User: The target is a putative restriction endonuclease domain-containing protein from Oscillatoriophycideae, possibly just one domain of it.

Target sequence: MLQTPTTPESQTLLLELPTSIALSVTPEQFTALAAANRDLRLERTSQGELIVNPPAGWETGEQNWKIAGELYLWWRNTGEIGKVFDSSTGFTLPNGAIRSPDASWVSQNRWEALTPEDKITFPKICPDFVVVYNQQSRQDLSNQLQNAFT

Starting minibinder, 76 residues: MKKEFPPYGFMIVNNREDLEEYLDLAREEGLRPEKDLEPLKSAWKHIYERLKGLGIPIYNLLDEDYEAWFKKFSNQ

Predicted structure:
Amino acid sequence: MLQTPTTPESQTLLLELPTSIALSVTPEQFTALAAANRDLRLERTSQGELIVNPPAGWETGEQNWKIAGELYLWWRNTGEIGKVFDSSTGFTLPNGAIRSPDASWVSQNRWEALTPEDKITFPKICPDFVVVYNQQSRQDLSNQLQNAFT
Amino acid sequence: MKKEFPPYGFMIVNNREDLEEYLDLAREEGLRPEKDLEPLKSAWKHIYERLKGLGIPIYNLLDEDYEAWFKKFSNQ
């Protein structure tokens, strides 16, 4: 008796995309992909392109942890006002991109101004404070933050 | 479209292209920082001093001479 899933329609298919091919997804399709692939590091550009990031290397992982930790300590030491987030959090930016800064903070009044619908899954807000350390995504993030303020 | 964006001079980035993009966005938005910036300045001061002490390369967005900062980090 096999110990694997039983039917093709219930199985996950792995698709490897050459770097010369971009997949475009709607925000709704992106959300579905992220829910089905919780272990993948997914982002979406302002033009709808799906970005699949590799796992962080050890240096980046160690530095991201220290960065998020220092932001947490700042938040804790200043009254725990607002919301702090780590690199696993996606934000829906005004230009349509969905990006995950390495660490972020949203002020309390801007967070409270969001409707419950705006907060579902990938909050519809650009954080007030971001840390970006990931060199692999630097150009894409810069373009999307630039467009998010227009 | 929202008009109240954060002053992105409190963003910590490790490359010049990202810093240039964030600075351009702040200039285009015409930010009004005085009243709402104290938490961001506090966060920046804490994060900057801690990361600097750990030897993690950063760009200092609040340095008045950030062009000198760019030259220092452009070779990394």
């Amino acid at each position: 008796m096999l110990q694997t899933p039983t039917t093709p329609e219930s199985q996950t298919l792995l698709l490897e995309l050459p770097t010369s091919i971009a997949l475009s997804v709607t925000p709704e399709q992106f959300t579905a992909l992220a829910a089905a692939n919780r272990d993948l590091r997914l982002e979406r550009t302002s033009q709808g392109e799906l970005i699949v990031n590799p796992p962080a290397g050890w240096e980046t992982g160690e530095q991201n942890w220290k960065i998020a930790g220092e932001l947490y300590l700042w938040w804790r030491n200043t009254g725990e006002i607002g919301k702090v987030f780590d690199s696993s959090t996606g934000f829906t930016l005004p230009n349509g991109a969905i990006r995950s800064p390495d660490a972020s903070w949203v002020s309390q009044n801007r967070w409270e101004a969001l409707t419950p619908e705006d907060k579902i899954t990938f909050p519809k807000i650009c954080p007030d404070f971001v840390v970006v350390y990931n060199q692999q995504s630097r150009q894409d993030l810069s373009n999307q933050l630039q467009n998010a303020f227009t | 479209m929202k008009k109240e964006f954060p002053p992105y001079g409190f963003m910590i980035v490790n490359n010049r292209e990202d810093l240039e993009e964030y600075l351009d966005l702040a200039r285009e938005e015409g930010l009004r920082p005085e009243k709402d910036l104290e938490p961001l300045k506090s966060a920046w001061k804490h994060i900057y001093e801690r990361l600097k002490g750990l030897g993690i390369p950063i760009y200092n967005l609040l340095d008045e001479d950030y062009e000198a900062w760019f030259k220092k980090f452009s070779n990394q």

What does the site look like?

Model: It centres on the target's Asp128–Val132 strand, with helical residues from Gln63 to Trp74 and loops around Pro94 and Asn134. All structures and outcomes here are computed, and none is measured. Each trial mutates the parent sequence, the best binder so far.

User: What does M1H/M11V/I12L/L40M do?

Model: It is predicted to be neutral, so the parent stays. Neither the starting binder nor this variant docks convincingly, leaving no contacts to compare.

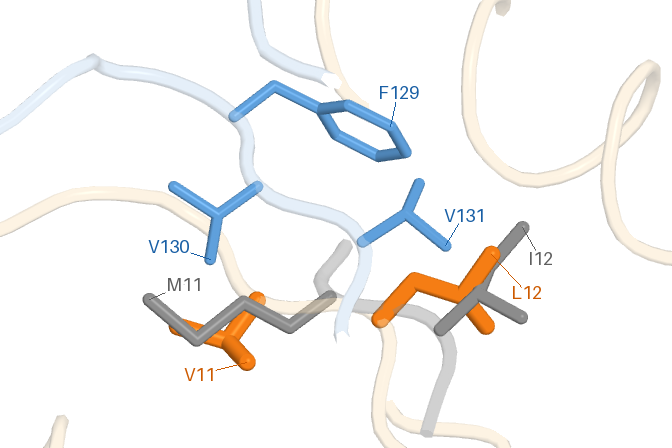
I12L and M11V near target Phe129, Val130 and Val131, with old side chains gray, new ones orange and target residues blue. Throughout, dashed lines are the polar contacts of just the one model drawn; the discussion ignores those that don't recur across predictions.

User: And V13A/Y22F/L25A/R50F?

Model: It scores far above the start and becomes the parent sequence. A defined pose appears. On the binder's first helix, Phe22 rests against target Leu93, Arg99, Pro101, Val130 and Val132, and Ala25 against Leu93, Pro94 and Cys126. Phe50, on the second helix, meets target Lys66 and Ile67, while strand residue Ala13 grazes Val132. Removing a hydroxyl and some bulk may suit this largely nonpolar surface, though no mutation is isolated.

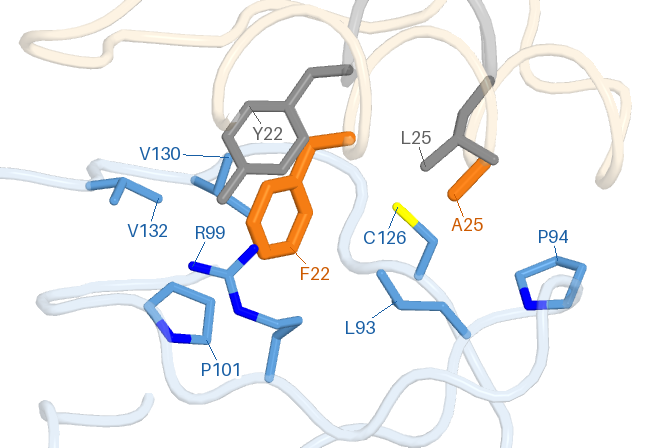
Y22F and L25A near target Leu93, Pro94, Val130 and Val132, with the old binder laid onto the new pose.

User: What about I12L/E29Y/P57L/Y59V?

Model: It ranks far worse, with no reliable pose. In the parent, binder loop residue Glu29 forms a salt bridge with target Arg110 and a hydrogen bond to the Cys126 backbone. Tyrosine cannot supply that charge, a plausible cause. Binder Pro57 and Tyr59 have no steady contacts to lose.

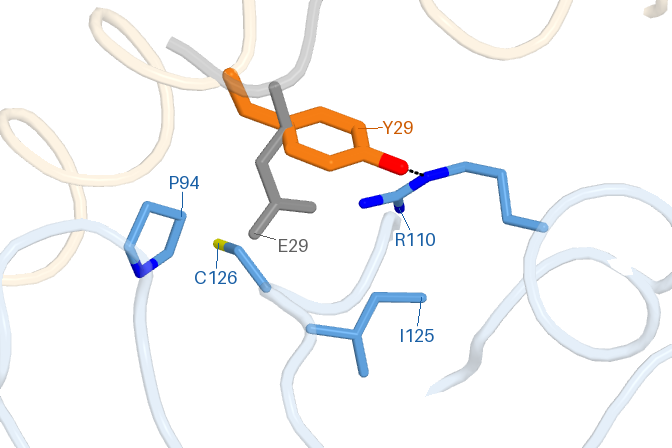
E29Y beside target Pro94, Arg110, Ile125 and Cys126.

User: How does A25V/L40R/H46S/Y59W fare?

Model: It is predicted to be strongly deleterious, and docking becomes uncertain. Valine may crowd the binder's Ala25 site. The second helix also gives up Leu40, which lies against target Trp105 and Asp128, and His46, which hydrogen-bonds to target Glu70.

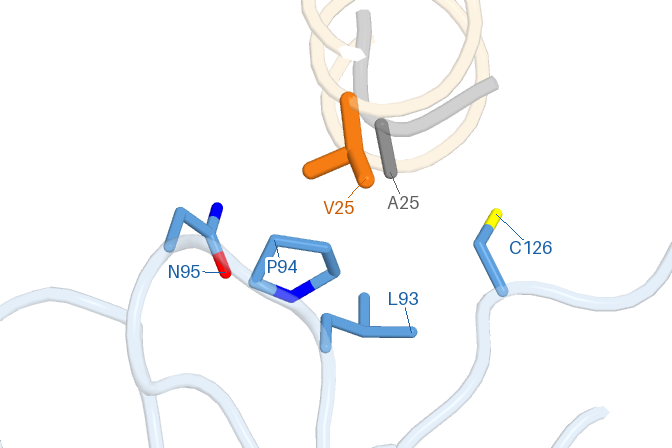
A25V beside target Leu93, Pro94, Asn95 and Cys126.

User: And N14L/E29D/D63F?

Model: It is inferior by the score. Asp29 keeps the salt bridge to target Arg110, but the pose shifts. Binder Leu14 loses asparagine's hydrogen bonds to target Val132 and Asn134, and binder Ile12 loses its backbone pairing with Val130 and Val132. That unzipped strand probably matters more than binder position 63, which stays out of contact.

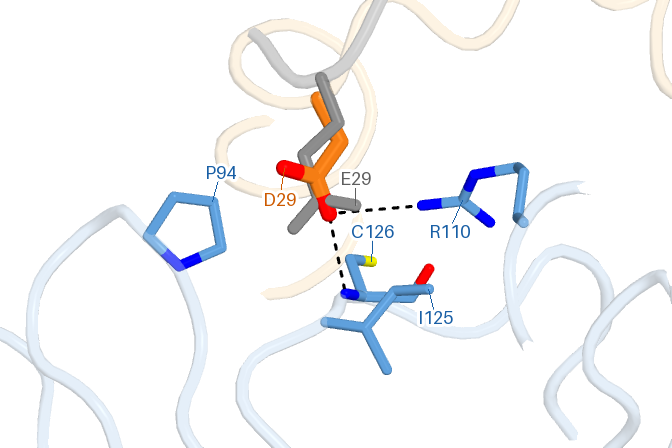
E29D beside target Pro94, Arg110 and Cys126.

User: What happens with E21R/L40I/A43Q/L51F?

Model: It scores far below the parent and has no settled pose. Binder Glu21 pairs with target Arg99, so arginine would replace attraction with repulsion. The other mutations alter second-helix contacts with target Trp105, Trp74 and Ile67 and may share the blame.

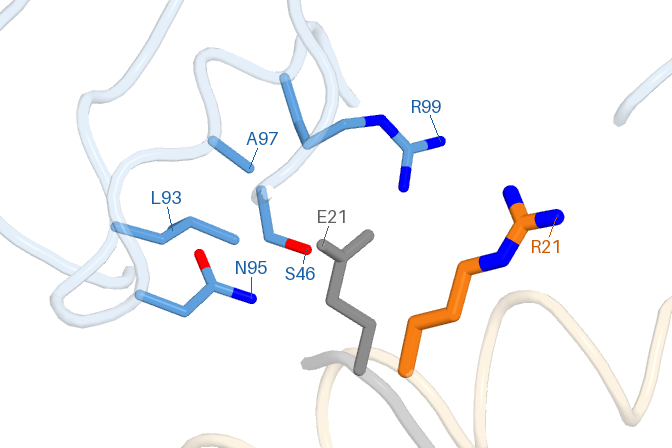
E21R near target Asn95 and Arg99, with the variant laid onto the earlier pose.

User: And E21R/A25I/P57E/Y59F?

Model: This ranks far worse, again without dependable docking. It combines the charge reversal facing target Arg99 with a larger side chain facing Leu93 and Pro94. Either could be responsible.

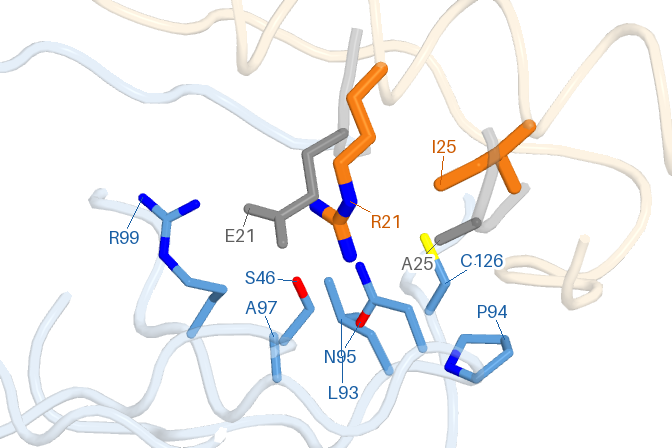
E21R and A25I near target Leu93, Pro94 and Arg99, with the variant laid onto the earlier pose.

User: What does M11F/I12L/N15Q/F50Y do?

Model: It is predicted to be beneficial and becomes the parent. Binder Phe11 still touches target Val130, Leu12 preserves the strand pairing, and Tyr50 stays against Lys66 and Ile67. Binder Gln15 now brushes the Asn134 loop, and Glu21 trades a side-chain hydrogen bond with target Asn95 for bonds with Ser46. These modest changes do not clearly explain the gain.

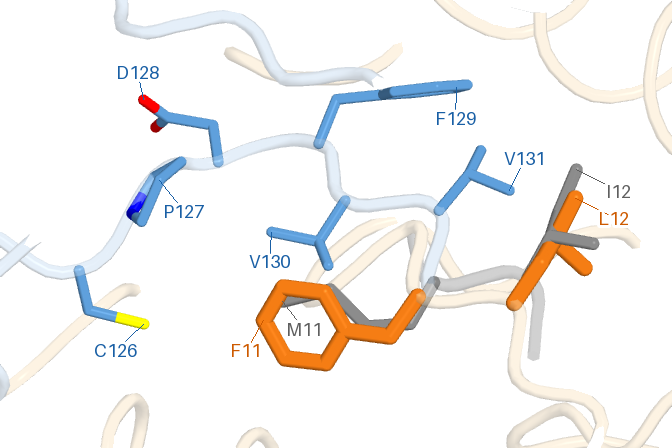
I12L and M11F along target Cys126 to Val131.

User: How about G9H/E28V/Y50D?

Model: It ranks level with the parent, which stays. Binder His9 gains packing against target Asp128, and Val28 keeps the Pro94 contact. Asp50 leaves target Lys66 and Ile67 and sits near the like-charged Glu70, so gains and losses may cancel.

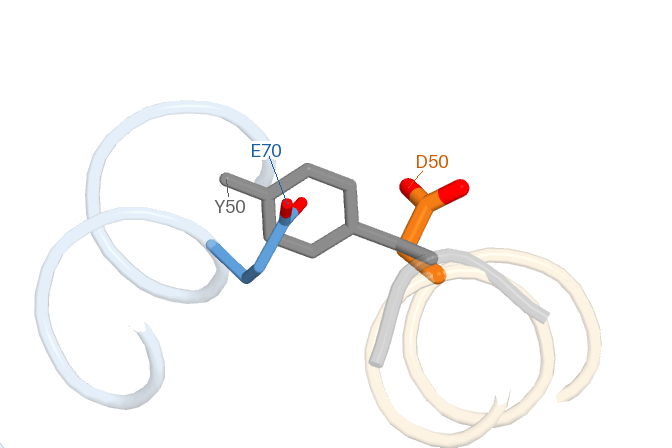
Y50D beside target Glu70, with the old binder laid onto the new pose.

User: And E21D/Y50R/L54Y?

Model: The prediction is neutral, and nothing is carried forward. Binder Asp21 keeps the salt bridge to target Arg99, suggesting a shorter acid suffices. Arg50 forms a salt bridge with target Glu70 and Tyr54 hydrogen-bonds to it, but binder Asp18 loses its own bridge to Arg99.

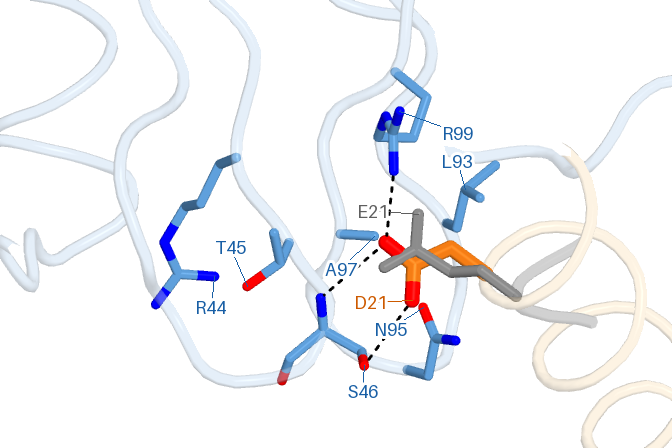
E21D beside target Ser46, Asn95 and Arg99.

User: What about N14T/G30P/R32L?

Model: It is superior by the score and becomes the parent. Binder Thr14 retains the hydrogen bonds to target Val132 and Asn134, while Leu12 gains contact with Phe129. Pro30 has no steady partner but may stiffen its loop. Leu32 skims target Arg110, where the old arginine could have been repelled. Their separate effects are unknown.

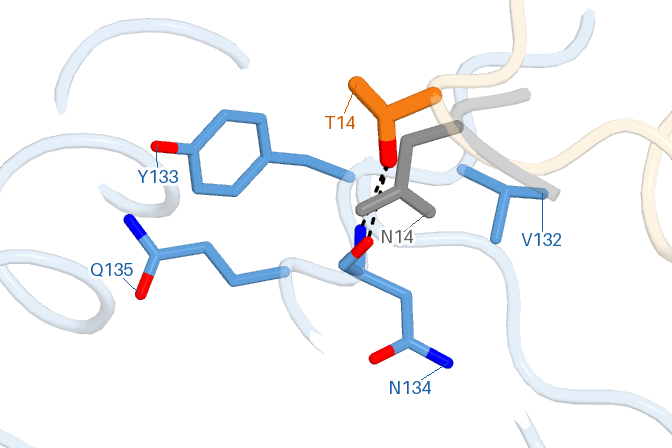
N14T beside target Val132, Tyr133 and Asn134.

User: How does D18W/F22V compare?

Model: It scores far below the parent. Binder position 18 loses its salt bridges to target Arg99 and Arg138, and Val22 only grazes Cys126. Trp18 covers much of the patch Phe22 vacates, but apparently cannot compensate.

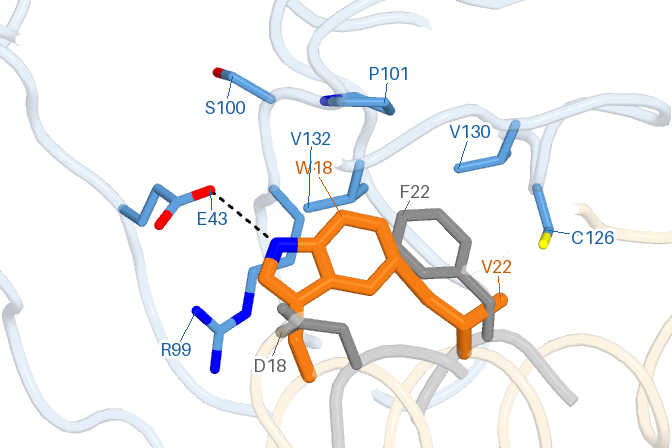
D18W and F22V near target Arg99, Pro101, Val130 and Val132.

User: And F11K/L12W/E17N?

Model: The set is predicted to be strongly deleterious. All the mutated positions lose steady contact, including binder Leu12's pairing with the target strand and Glu17's hold on Ser137 and Arg138. A charge and a bulky ring probably fit this nonpolar strand poorly.

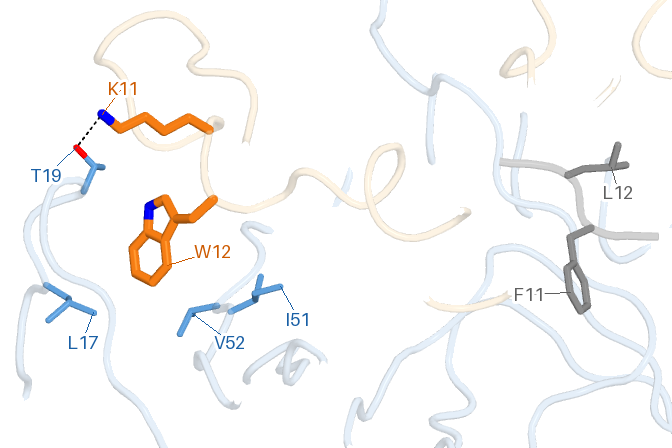
L12W and F11K with target Leu17, Thr19, Ile51 and Val52, the old binder laid onto the new pose.

User: What does L32M/L40W do?

Model: It ranks worse. Binder Met32 reaches target Asp128, and Trp40 hydrogen-bonds to that residue's backbone but lacks leucine's contact with Phe129. Binder Gln15 and Glu17 also lose contacts with target Asn134 and Ser137, so the extra bulk may disturb the overall fit.

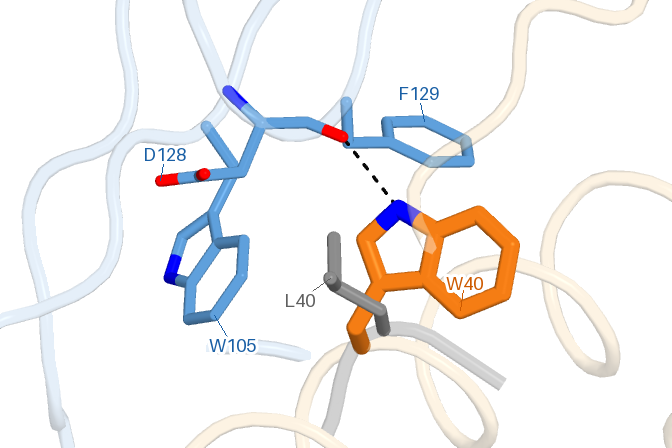
L40W beside target Trp105, Asp128 and Phe129.

User: And L12A/E28I/E29L/L51H?

Model: This is inferior by the score. Binder Ala12 keeps its backbone bonds but no longer packs against target Phe129 and Val131, and Leu29 forfeits the links to Arg110 and Cys126. Those losses seem to outweigh Ile28 reaching target Asn95. Binder position 51 swaps target Ile67 for Tyr133.

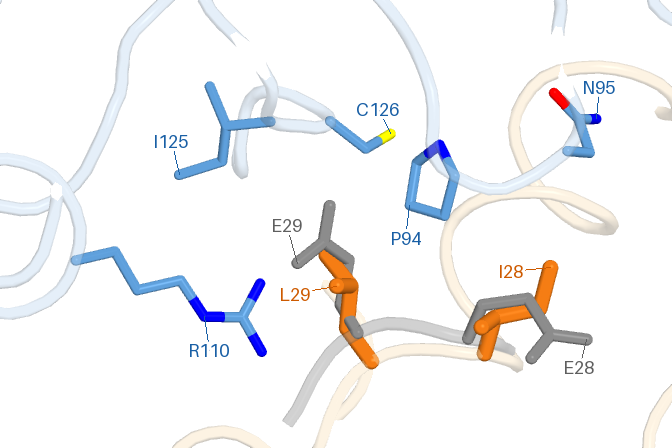
E29L and E28I near target Pro94, Asn95, Arg110 and Cys126.

User: What about F11M/Q15S/F22V?

Model: It ranks far worse. Binder Val22 retains only target Val130 from phenylalanine's broad patch, Met11 loses Cys126, and Ser15 loses its bond to Asn134. F22V accompanies a large drop again, which points toward the ring without isolating it.

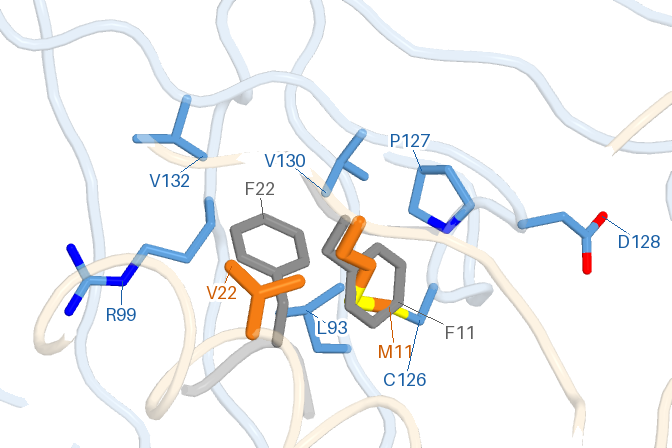
F22V and F11M near target Leu93, Arg99, Cys126 and Val130.

User: And F11L/A13N/L32D/L54F?

Model: It scores far below the parent. Binder Asn13 reaches target Tyr133, but Leu11 only skims the strand, and backbone bonds from Leu12 to target Val130 and Thr14 to Val132 disappear. Asp32 and Phe54 contribute little contact. Disrupted strand pairing is a likely cause.

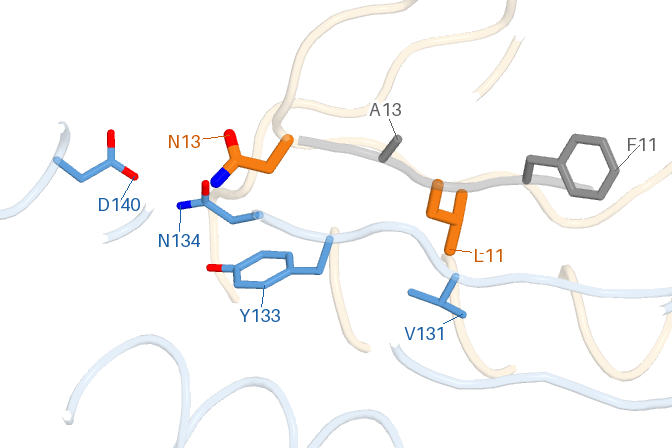
F11L and A13N near target Val131, Tyr133 and Asn134, with the old binder laid onto the new pose.

User: How does A13K/T14S/D24Q/L40G fare?

Model: It is predicted to be strongly deleterious, with no trustworthy pose. Lysine may crowd the binder's strand beside target Val132. The set also replaces Thr14, which touches target Tyr133, Asp24, which hydrogen-bonds to Asn95, and Leu40, which packs against Trp105 and Phe129.

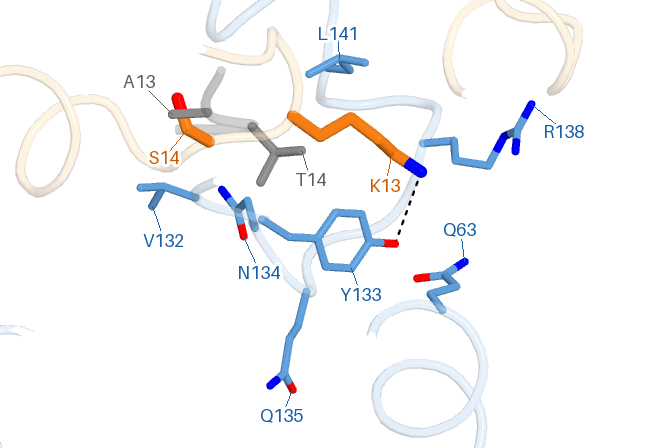
T14S and A13K near target Val132, Tyr133 and Asn134.

User: And Q15E/L40G?

Model: It ranks better and becomes the parent. Binder Glu15 only brushes the target's Asn134 loop, and Gly40 makes only slight contact with Trp105. Elsewhere, binder Phe10 regains a backbone bond to target Val130, and Tyr50 hydrogen-bonds to Gln63. Less bulk may let the binder settle, so L40G alone is unlikely to explain the previous trial.

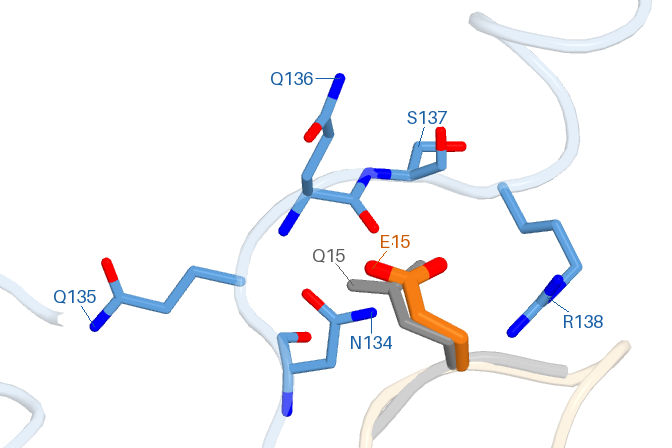
Q15E beside target Asn134 to Arg138.

User: Which design is best overall?

Model: That latest parent, which scores far above the start and has a confidently predicted interface.

Final sequence: MKKEFPPYGFFLATEREDLEEFLDAAREEPLLPEKDLEPGKSAWKHIYEYLKGLGIPIYNLLDEDYEAWFKKFSNQ

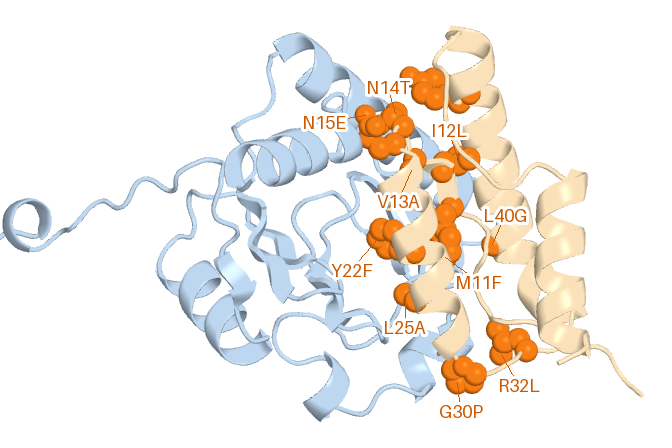
The final complex, with the target pale blue, the binder pale orange and side chains that differ from the start as orange spheres.

User: What does this target want from a binder?

Model: The predictions favor backbone pairing of binder positions 10, 12 and 14 with target Val130 and Val132, supported by Phe11, a medium nonpolar residue at 12, alanine at 13 and threonine or asparagine at 14. They favor Phe22 on the Leu93–Val130 patch, a small Ala25, and acids at 18 and 21 facing target Arg99 and at 29 facing Arg110. On the second helix, binder Ala43, His46 and Ile47 cover the target's Glu70, Trp74 and Phe129 region, while position 50 accepts varied chemistry and 40 needs no large side chain.

Since mutations come in groups, the warnings are inferences: avoid shrinking Phe22, enlarging Ala25, removing or reversing those acidic charges, or putting lysine or tryptophan into the pairing strand.